Biochemist: The target is a STAS domain-containing protein from Hyphomonas sp.

Target sequence: MTDLEAANSLVLETDLGAKAVAGLQAALLARRGRAIVIDARNVGHIGGGCLQLLLSAKLTWESDVQSFNLVSPSQTMIQALEFTGLDKAFSEEQGAIQ

Starting nanobody, numbered sequentially along the chain: QVQLQESGGGLVQAGGSLRLSCAASGYSVSDFIMGWYRQAPGKEREFVAAIFTDGVTIYADSVKGRFTISRDNAKNTVYLQMNSLKPEDTAVYYCAALGDTPPFNLYWGQGTQVTVSS

The two are predicted to dock like this:
């Protein structure tokens, strides 16, 4: 928790439907330039727009050579990632990209 | 409770087209993340396409530009339009639905065979 508060963190909202896309984009851009921790414990709904935005952000941070870590995903988030084949992309902190 | 029934599979020549249908009952398709998967003989099931409740679509790289997922809420049906078919597309195609509220149930159809001949 200390590292989350010190490092640069974003706590995702419960409803990440189409209307949340602009707000999420703004929140991500405001945090660009440093490693980020995305806390997904509260997600109760996620639409394709927000999911694509999170993937785009992950690729952007990787291009910046900065870590992008999604932590504590809710069951909604886990299932959406697995259902769309994106679960490995967001779970790579344990073994894929060093 | 949620039931999914695929149709539209069959034998087609390479370069041809098919449209798969997935009729849902028990819930509205607009309330689920709907998807298509396929499994070729001797291979693991793989993701093909999904359509989210907000209408955004995601495709596997191998089918982008050739396949289109869509839904018709009035008929409670999801479609996979498959164009420019290749022998590599031969598989059993499954419709799937993912609930977006607890308990987050995953529902599968029984599959429809698509065979693409040279």

Every structure and outcome here comes from prediction rather than measurement.

Is the binder mutation I33W expected to enhance or reduce affinity?

Structural biologist: It's expected to reduce it greatly. The binder's Ile33, in CDR1, rests against the target's Phe83, and with tryptophan no reliable binding arrangement emerges. The large ring may be hard to accommodate, so the starting design remains the running best.

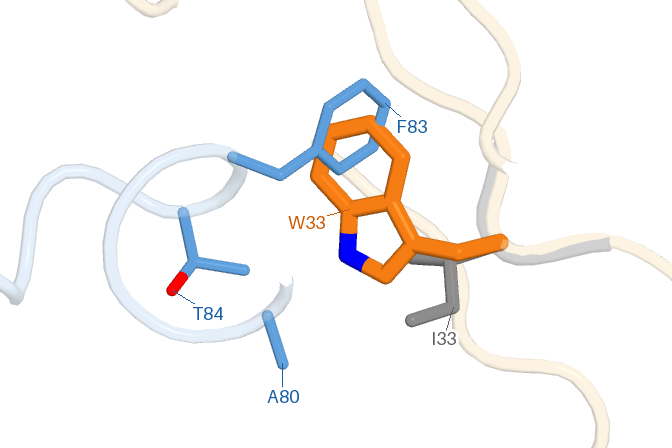
I33W is overlaid on the earlier pose, with the old side chain gray, the new one orange, and target Ala80, Phe83 and Thr84 blue. Dashes in these pictures mark polar contacts in a single prediction; only those that persist from model to model count as bonds in the text.

Biochemist: Is binding impaired by F32Y together with T101S?

Structural biologist: No, it's predicted to be preserved. Neither position 32 in CDR1 nor 101 in CDR3 steadily touches the target, before or after, which may explain the tolerance. A hydrogen bond from binder Asp100 to target His45 disappears at little apparent cost. Neither mutation is kept.

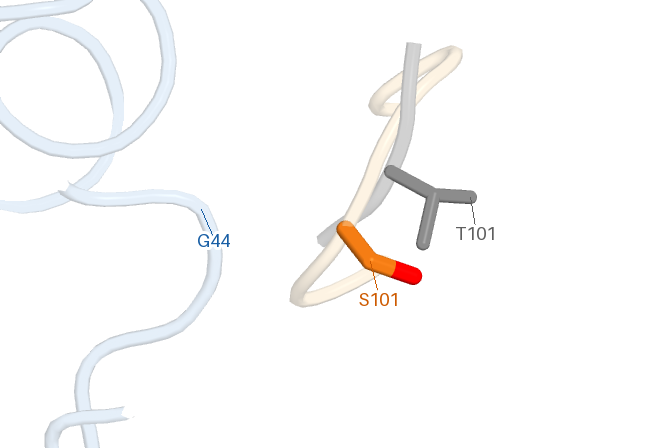
T101S is shown with target Gly44.

Biochemist: Is this binder improved by V56A?

Structural biologist: It appears so; predicted binding strengthens. The binder's Val56, in CDR2, lies against target Gly48 and Gly49, while alanine touches only Gly48. Glycines leave a helix's backbone exposed, and a smaller side chain may let the loop settle against it more comfortably. V56A joins the running best.

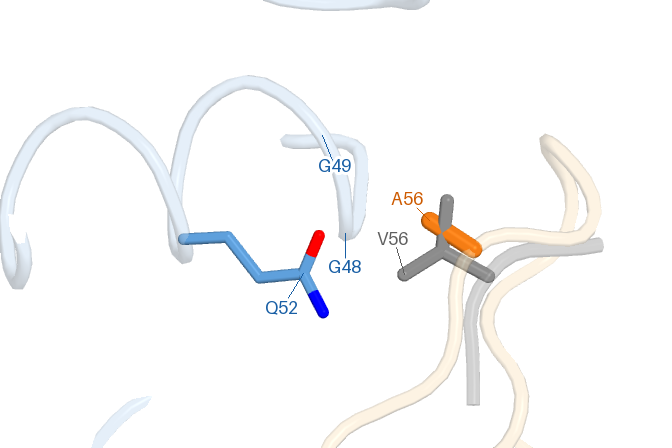
V56A is shown with target Gly48, Gly49 and Gln52.

Biochemist: Does adding T57N and I58Y render the binder less effective?

Structural biologist: Yes, far less effective in the prediction. In CDR2, Thr57's backbone hydrogen-bonds to target Gln52, which Asn57 only grazes. The binder's Tyr58 keeps isoleucine's contacts with target Leu51, Gln52 and Thr84, reaches Leu86, and hydrogen-bonds to the backbone of Gly48 and Gln52. Meanwhile, binder Phe104 loses target Gln75. Fitting the ring may strain the interface, but the two mutations can't be judged separately. Both are dropped.

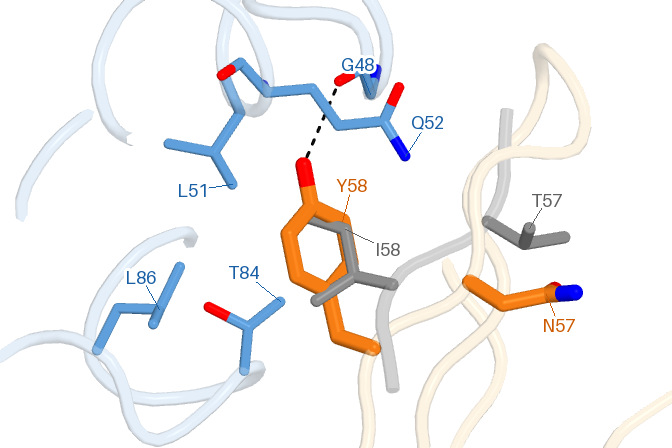
T57N and I58Y are shown with target Gly48, Leu51, Gln52, Thr84 and Leu86.

Biochemist: True or false: a variant with A50I and L98F would outperform the running best.

Structural biologist: False, it's predicted to underperform badly. The binder's Ala50 in CDR2 and Leu98 in CDR3 both touch target Phe83, and Leu98 also meets target Gln79. With both enlarged, the binder has no dependable placement. Crowding around that phenylalanine is plausible, though either mutation could be responsible. Neither stays.

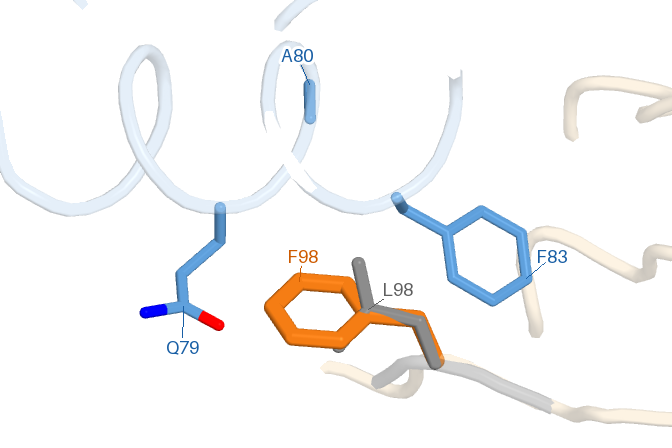
L98F is overlaid on the earlier pose with target Gln79, Ala80 and Phe83.

Biochemist: Assuming a variant adding only T101S were built, would it beat the running best?

Structural biologist: Probably not; they're predicted to be about even. Serine keeps the hydroxyl and sheds a methyl group, and neither residue makes lasting contact with the target. The binder keeps Thr101.

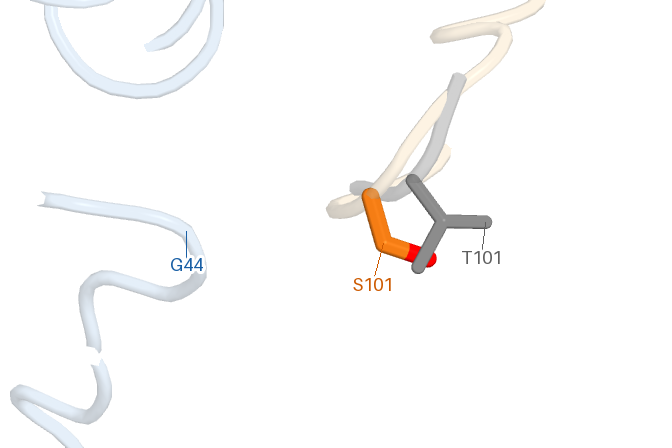
T101S is shown with target Gly44.

Biochemist: With Ala56 now in the binder, is I33W expected to enhance or reduce affinity?

Structural biologist: It's expected to reduce it. In this round the tryptophan does find a place, touching target Ile46 and Ala80 as well as Phe83, isoleucine's partner. The wider reach apparently doesn't make up for a poorer fit, so the binder keeps Ile33.

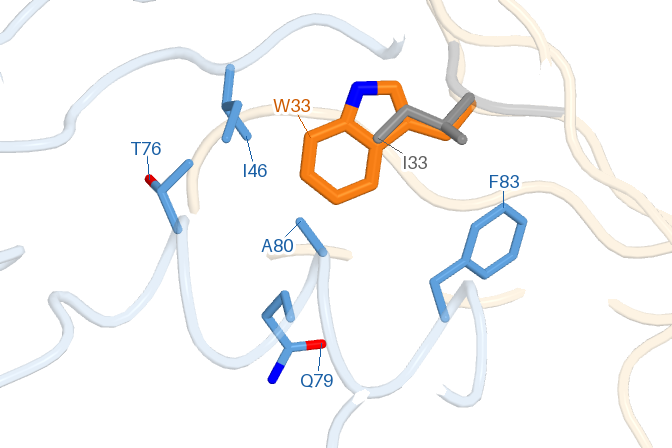
I33W is shown with target Ile46, Thr76, Gln79, Ala80 and Phe83.

Biochemist: Is binding impaired by L98N?

Structural biologist: Yes, predicted binding is impaired. Asparagine keeps leucine's contact with target Phe83 but loses Gln79. Binder Ala50 also leaves Phe83, despite new contacts elsewhere with target Gly85 and Leu86. A polar amide is probably a poorer neighbor for the aromatic ring than leucine's hydrocarbon. Leucine stays.

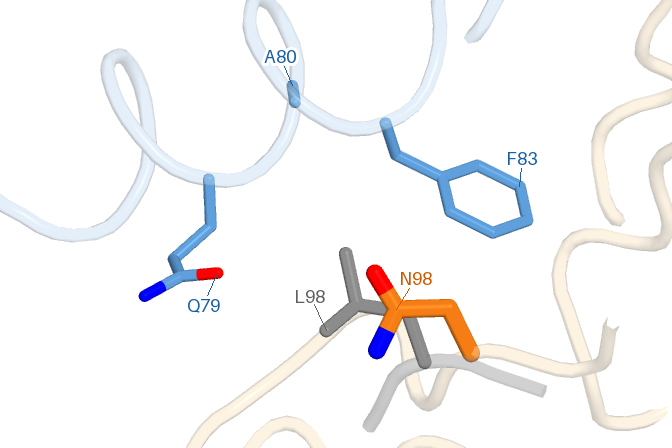
L98N is shown with target Gln79, Ala80 and Phe83.

Biochemist: Is this binder improved by I58V?

Structural biologist: It appears not; modelled binding worsens. Valine, one carbon shorter, still meets target Gln52 and Thr84 but no longer reaches Leu51. That suggests the hydrophobic contact is worth having, and the binder retains Ile58.

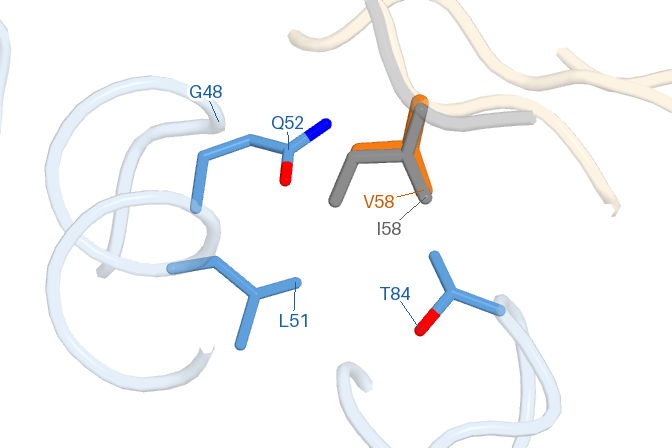
I58V is shown with target Gly48, Leu51, Gln52 and Thr84.

Biochemist: Does A56I render the binder less effective?

Structural biologist: Yes, it's predicted to be less effective. Where alanine touches only target Gly48, isoleucine also meets Gly49 and Gln52, but binder Ile58 loses target Thr84. Bulk here may push CDR2 out of position, consistent with alanine beating valine. Alanine is kept.

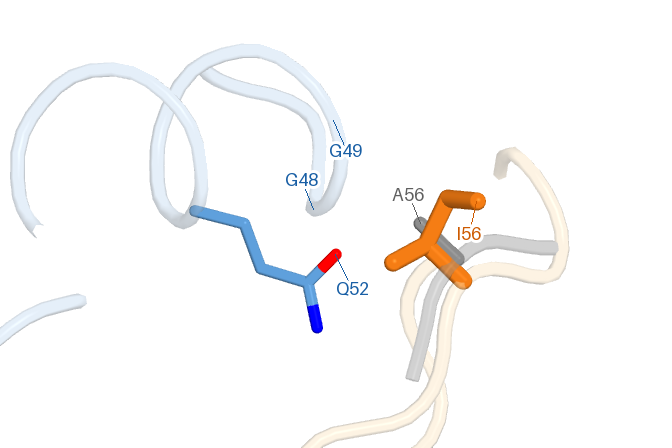
A56I is shown with target Gly48, Gly49 and Gln52.

Biochemist: True or false: the I33M variant would outperform the running best.

Structural biologist: False, it's expected to underperform. Methionine keeps target Phe83 and adds Ala80, but the binder's framework Tyr37 stops resting against Phe83. As with tryptophan, a longer side chain seems to fit less well than compact, branched isoleucine, which remains.

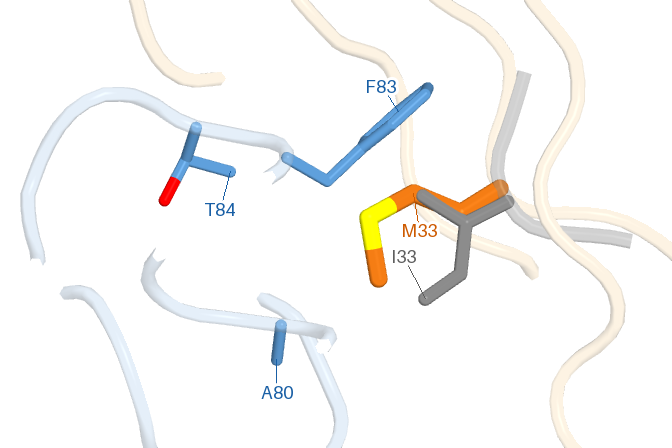
I33M is shown with target Ala80, Phe83 and Thr84.

Biochemist: Assuming the L98Y variant were built, would it beat the running best?

Structural biologist: Probably not; it's predicted to fall short. Tyrosine keeps target Phe83, loses Gln79 and hydrogen-bonds to the backbone of Ile46. The binder shifts and gains some contacts, but its Phe52 loses target Gly47 and Leu51, and its Ala50 loses target Phe83. The new bond probably doesn't repay that disruption, so leucine stays.

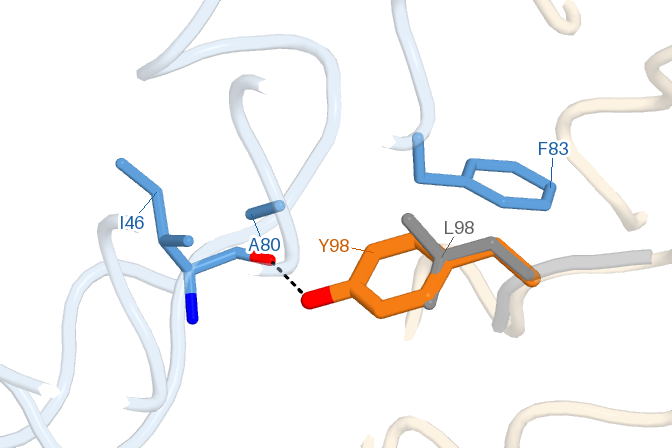
L98Y is shown with target Ile46, Ala80 and Phe83, with the old binder overlaid on the new pose.

Biochemist: Is L106F expected to enhance or reduce affinity?

Structural biologist: It's expected to reduce it sharply. Both side chains at this CDR3 position touch target Phe83, and the binder's framework Phe47 gains target Gly85. Those contacts don't explain the drop. The mutation is discarded.

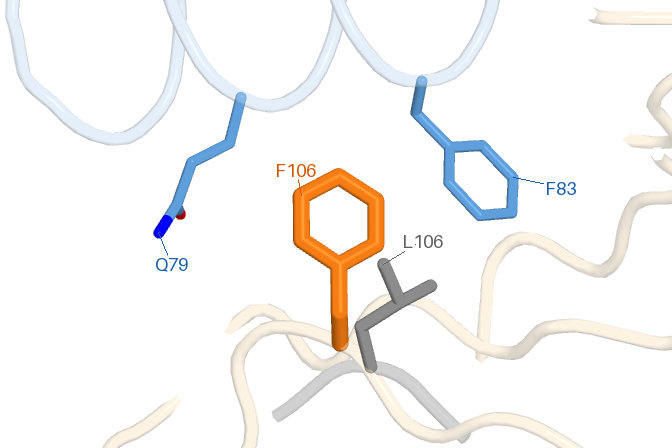
L106F is shown with target Gln79 and Phe83.

Biochemist: Is binding impaired by D54E together with A96P?

Structural biologist: Not at all; it's predicted to be enhanced. In CDR2, Glu54 does what aspartate does, lying against target Gly47 and hydrogen-bonding to the backbone of Gly48 and Gly49. A carboxylate generally suits the exposed amides at the start of a helix. In CDR3, Pro96 keeps alanine's contact with target Phe83, while binder Ala50 and Ile58 lose target Phe83 and Thr84, respectively.

The contacts don't account for the gain. Glutamate's reach or proline's rigidity might help, but neither is tested alone. Both enter the running best.

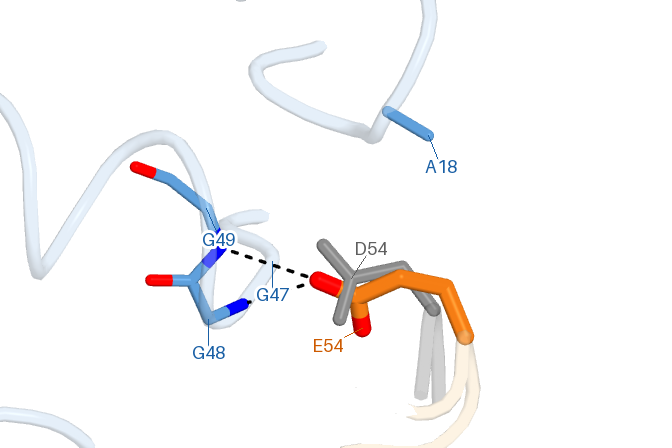
D54E is shown with target Ala18, Gly47, Gly48 and Gly49.

Biochemist: Is this binder improved by A56G?

Structural biologist: It appears so; computed binding improves. Alanine sits against target Gly48, whereas glycine merely brushes Gly48 and Gly49. Binder Thr57 loses its backbone hydrogen bond to target Gln52, but binder Glu54 reaches target Ala18, and binder Ala50 and Ile58 regain target Phe83 and Thr84. Removing the side chain may give its neighbors room or flexibility to settle. A56G is carried forward.

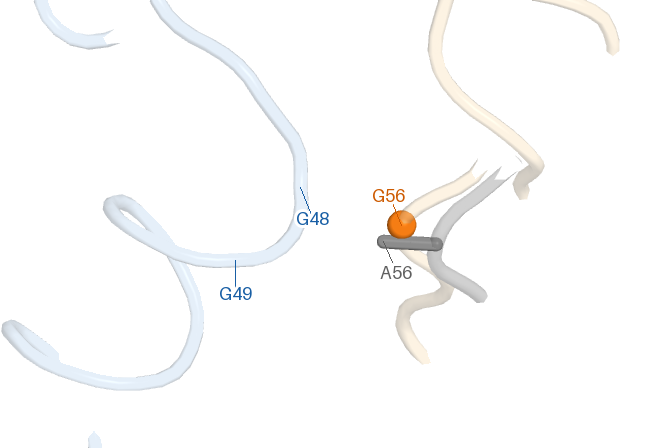
A56G is shown with target Gly48 and Gly49.

Biochemist: Does D100Q render the binder less effective?

Structural biologist: No; it's predicted to be about equally effective. The binder's Asp100, in CDR3, hydrogen-bonds to target His45, while glutamine only skims target Gly44, His45, Ile46 and Thr76. Again that bond seems dispensable, perhaps because water competes for it. Aspartate is retained.

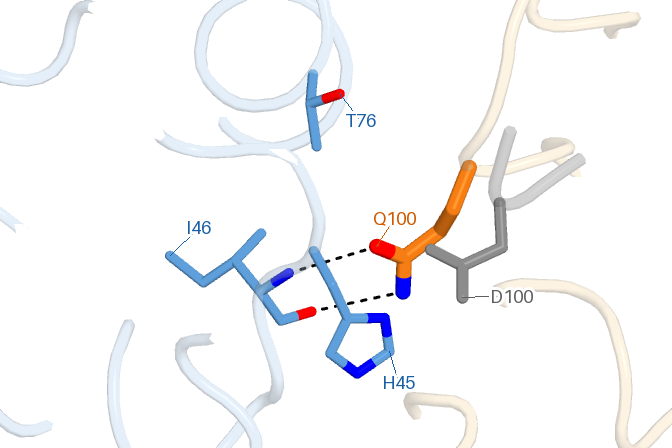
D100Q is shown with target His45, Ile46 and Thr76.

Biochemist: True or false: the F52L variant would outperform the running best.

Structural biologist: False, it's predicted to do far worse. The binder's Phe52, in CDR2, spans target Gly47, Gly48, Leu51, Ala80 and Thr84, and with leucine no convincing complex emerges. A broad, flat ring can probably bridge the glycine backbone and nearby side chains in a way leucine cannot. Phenylalanine stays.

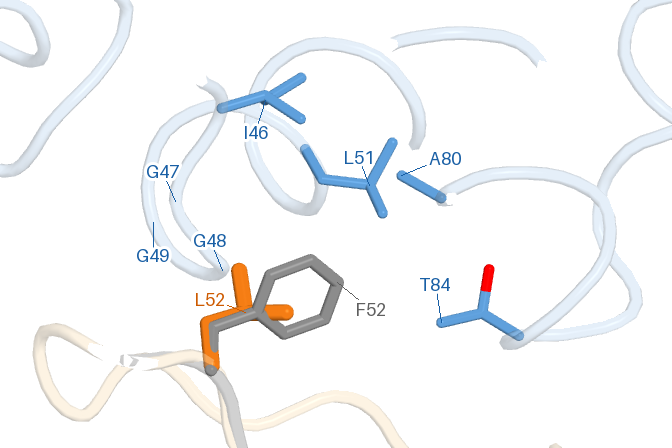
F52L is overlaid on the earlier pose with target residues including Gly47, Gly48, Leu51, Ala80 and Thr84.

Biochemist: Which design is best overall?

Structural biologist: The one carrying D54E, V56G and A96P relative to the start. It's predicted to bind far better than the starting nanobody, and its interface is modelled with confidence.

Final sequence: QVQLQESGGGLVQAGGSLRLSCAASGYSVSDFIMGWYRQAPGKEREFVAAIFTEGGTIYADSVKGRFTISRDNAKNTVYLQMNSLKPEDTAVYYCPALGDTPPFNLYWGQGTQVTVSS

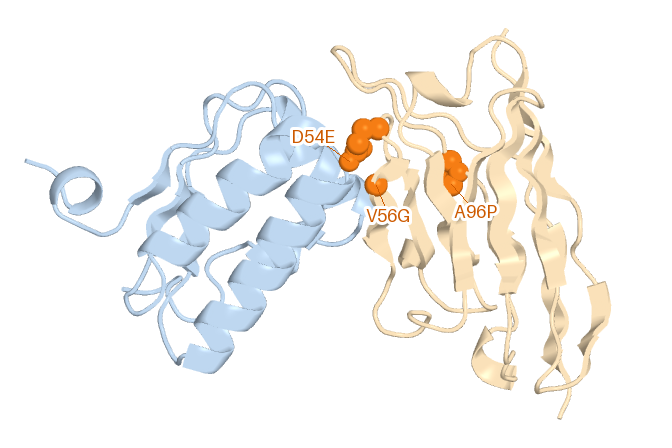
The final complex shows the target in pale blue and the binder in pale orange, with side chains that differ from the start as orange spheres.

Biochemist: What does this target want from a binder?

Structural biologist: The predictions favor a snug hydrophobic pocket around target Phe83, formed by binder Ile33, Tyr37, Ala50, Pro96, Leu98 and Leu106. Branched aliphatic side chains fare best at 33, 98 and 106. The binder's Tyr37 also hydrogen-bonds to the backbone of target Glu82 and Phe83, its Phe47 meets target Thr84, and its Phe104 covers target Gln75, Thr76 and Gln79, though these aromatics are never varied.

Around target Gly47 to Gln52, the favored binder has an aromatic ring at 52, a carboxylate at 54 facing the backbone, glycine at 56, and isoleucine at 58 to reach target Leu51. Binder positions 32, 100 and 101 tolerate the modest changes tried.

The predictions argue against enlarging binder residues 33, 56, 98 or 106, making 98 polar, or trimming 52 or 58. Extra contacts often accompany weaker predicted binding, so the favored side chains are those that fit without displacing their neighbors.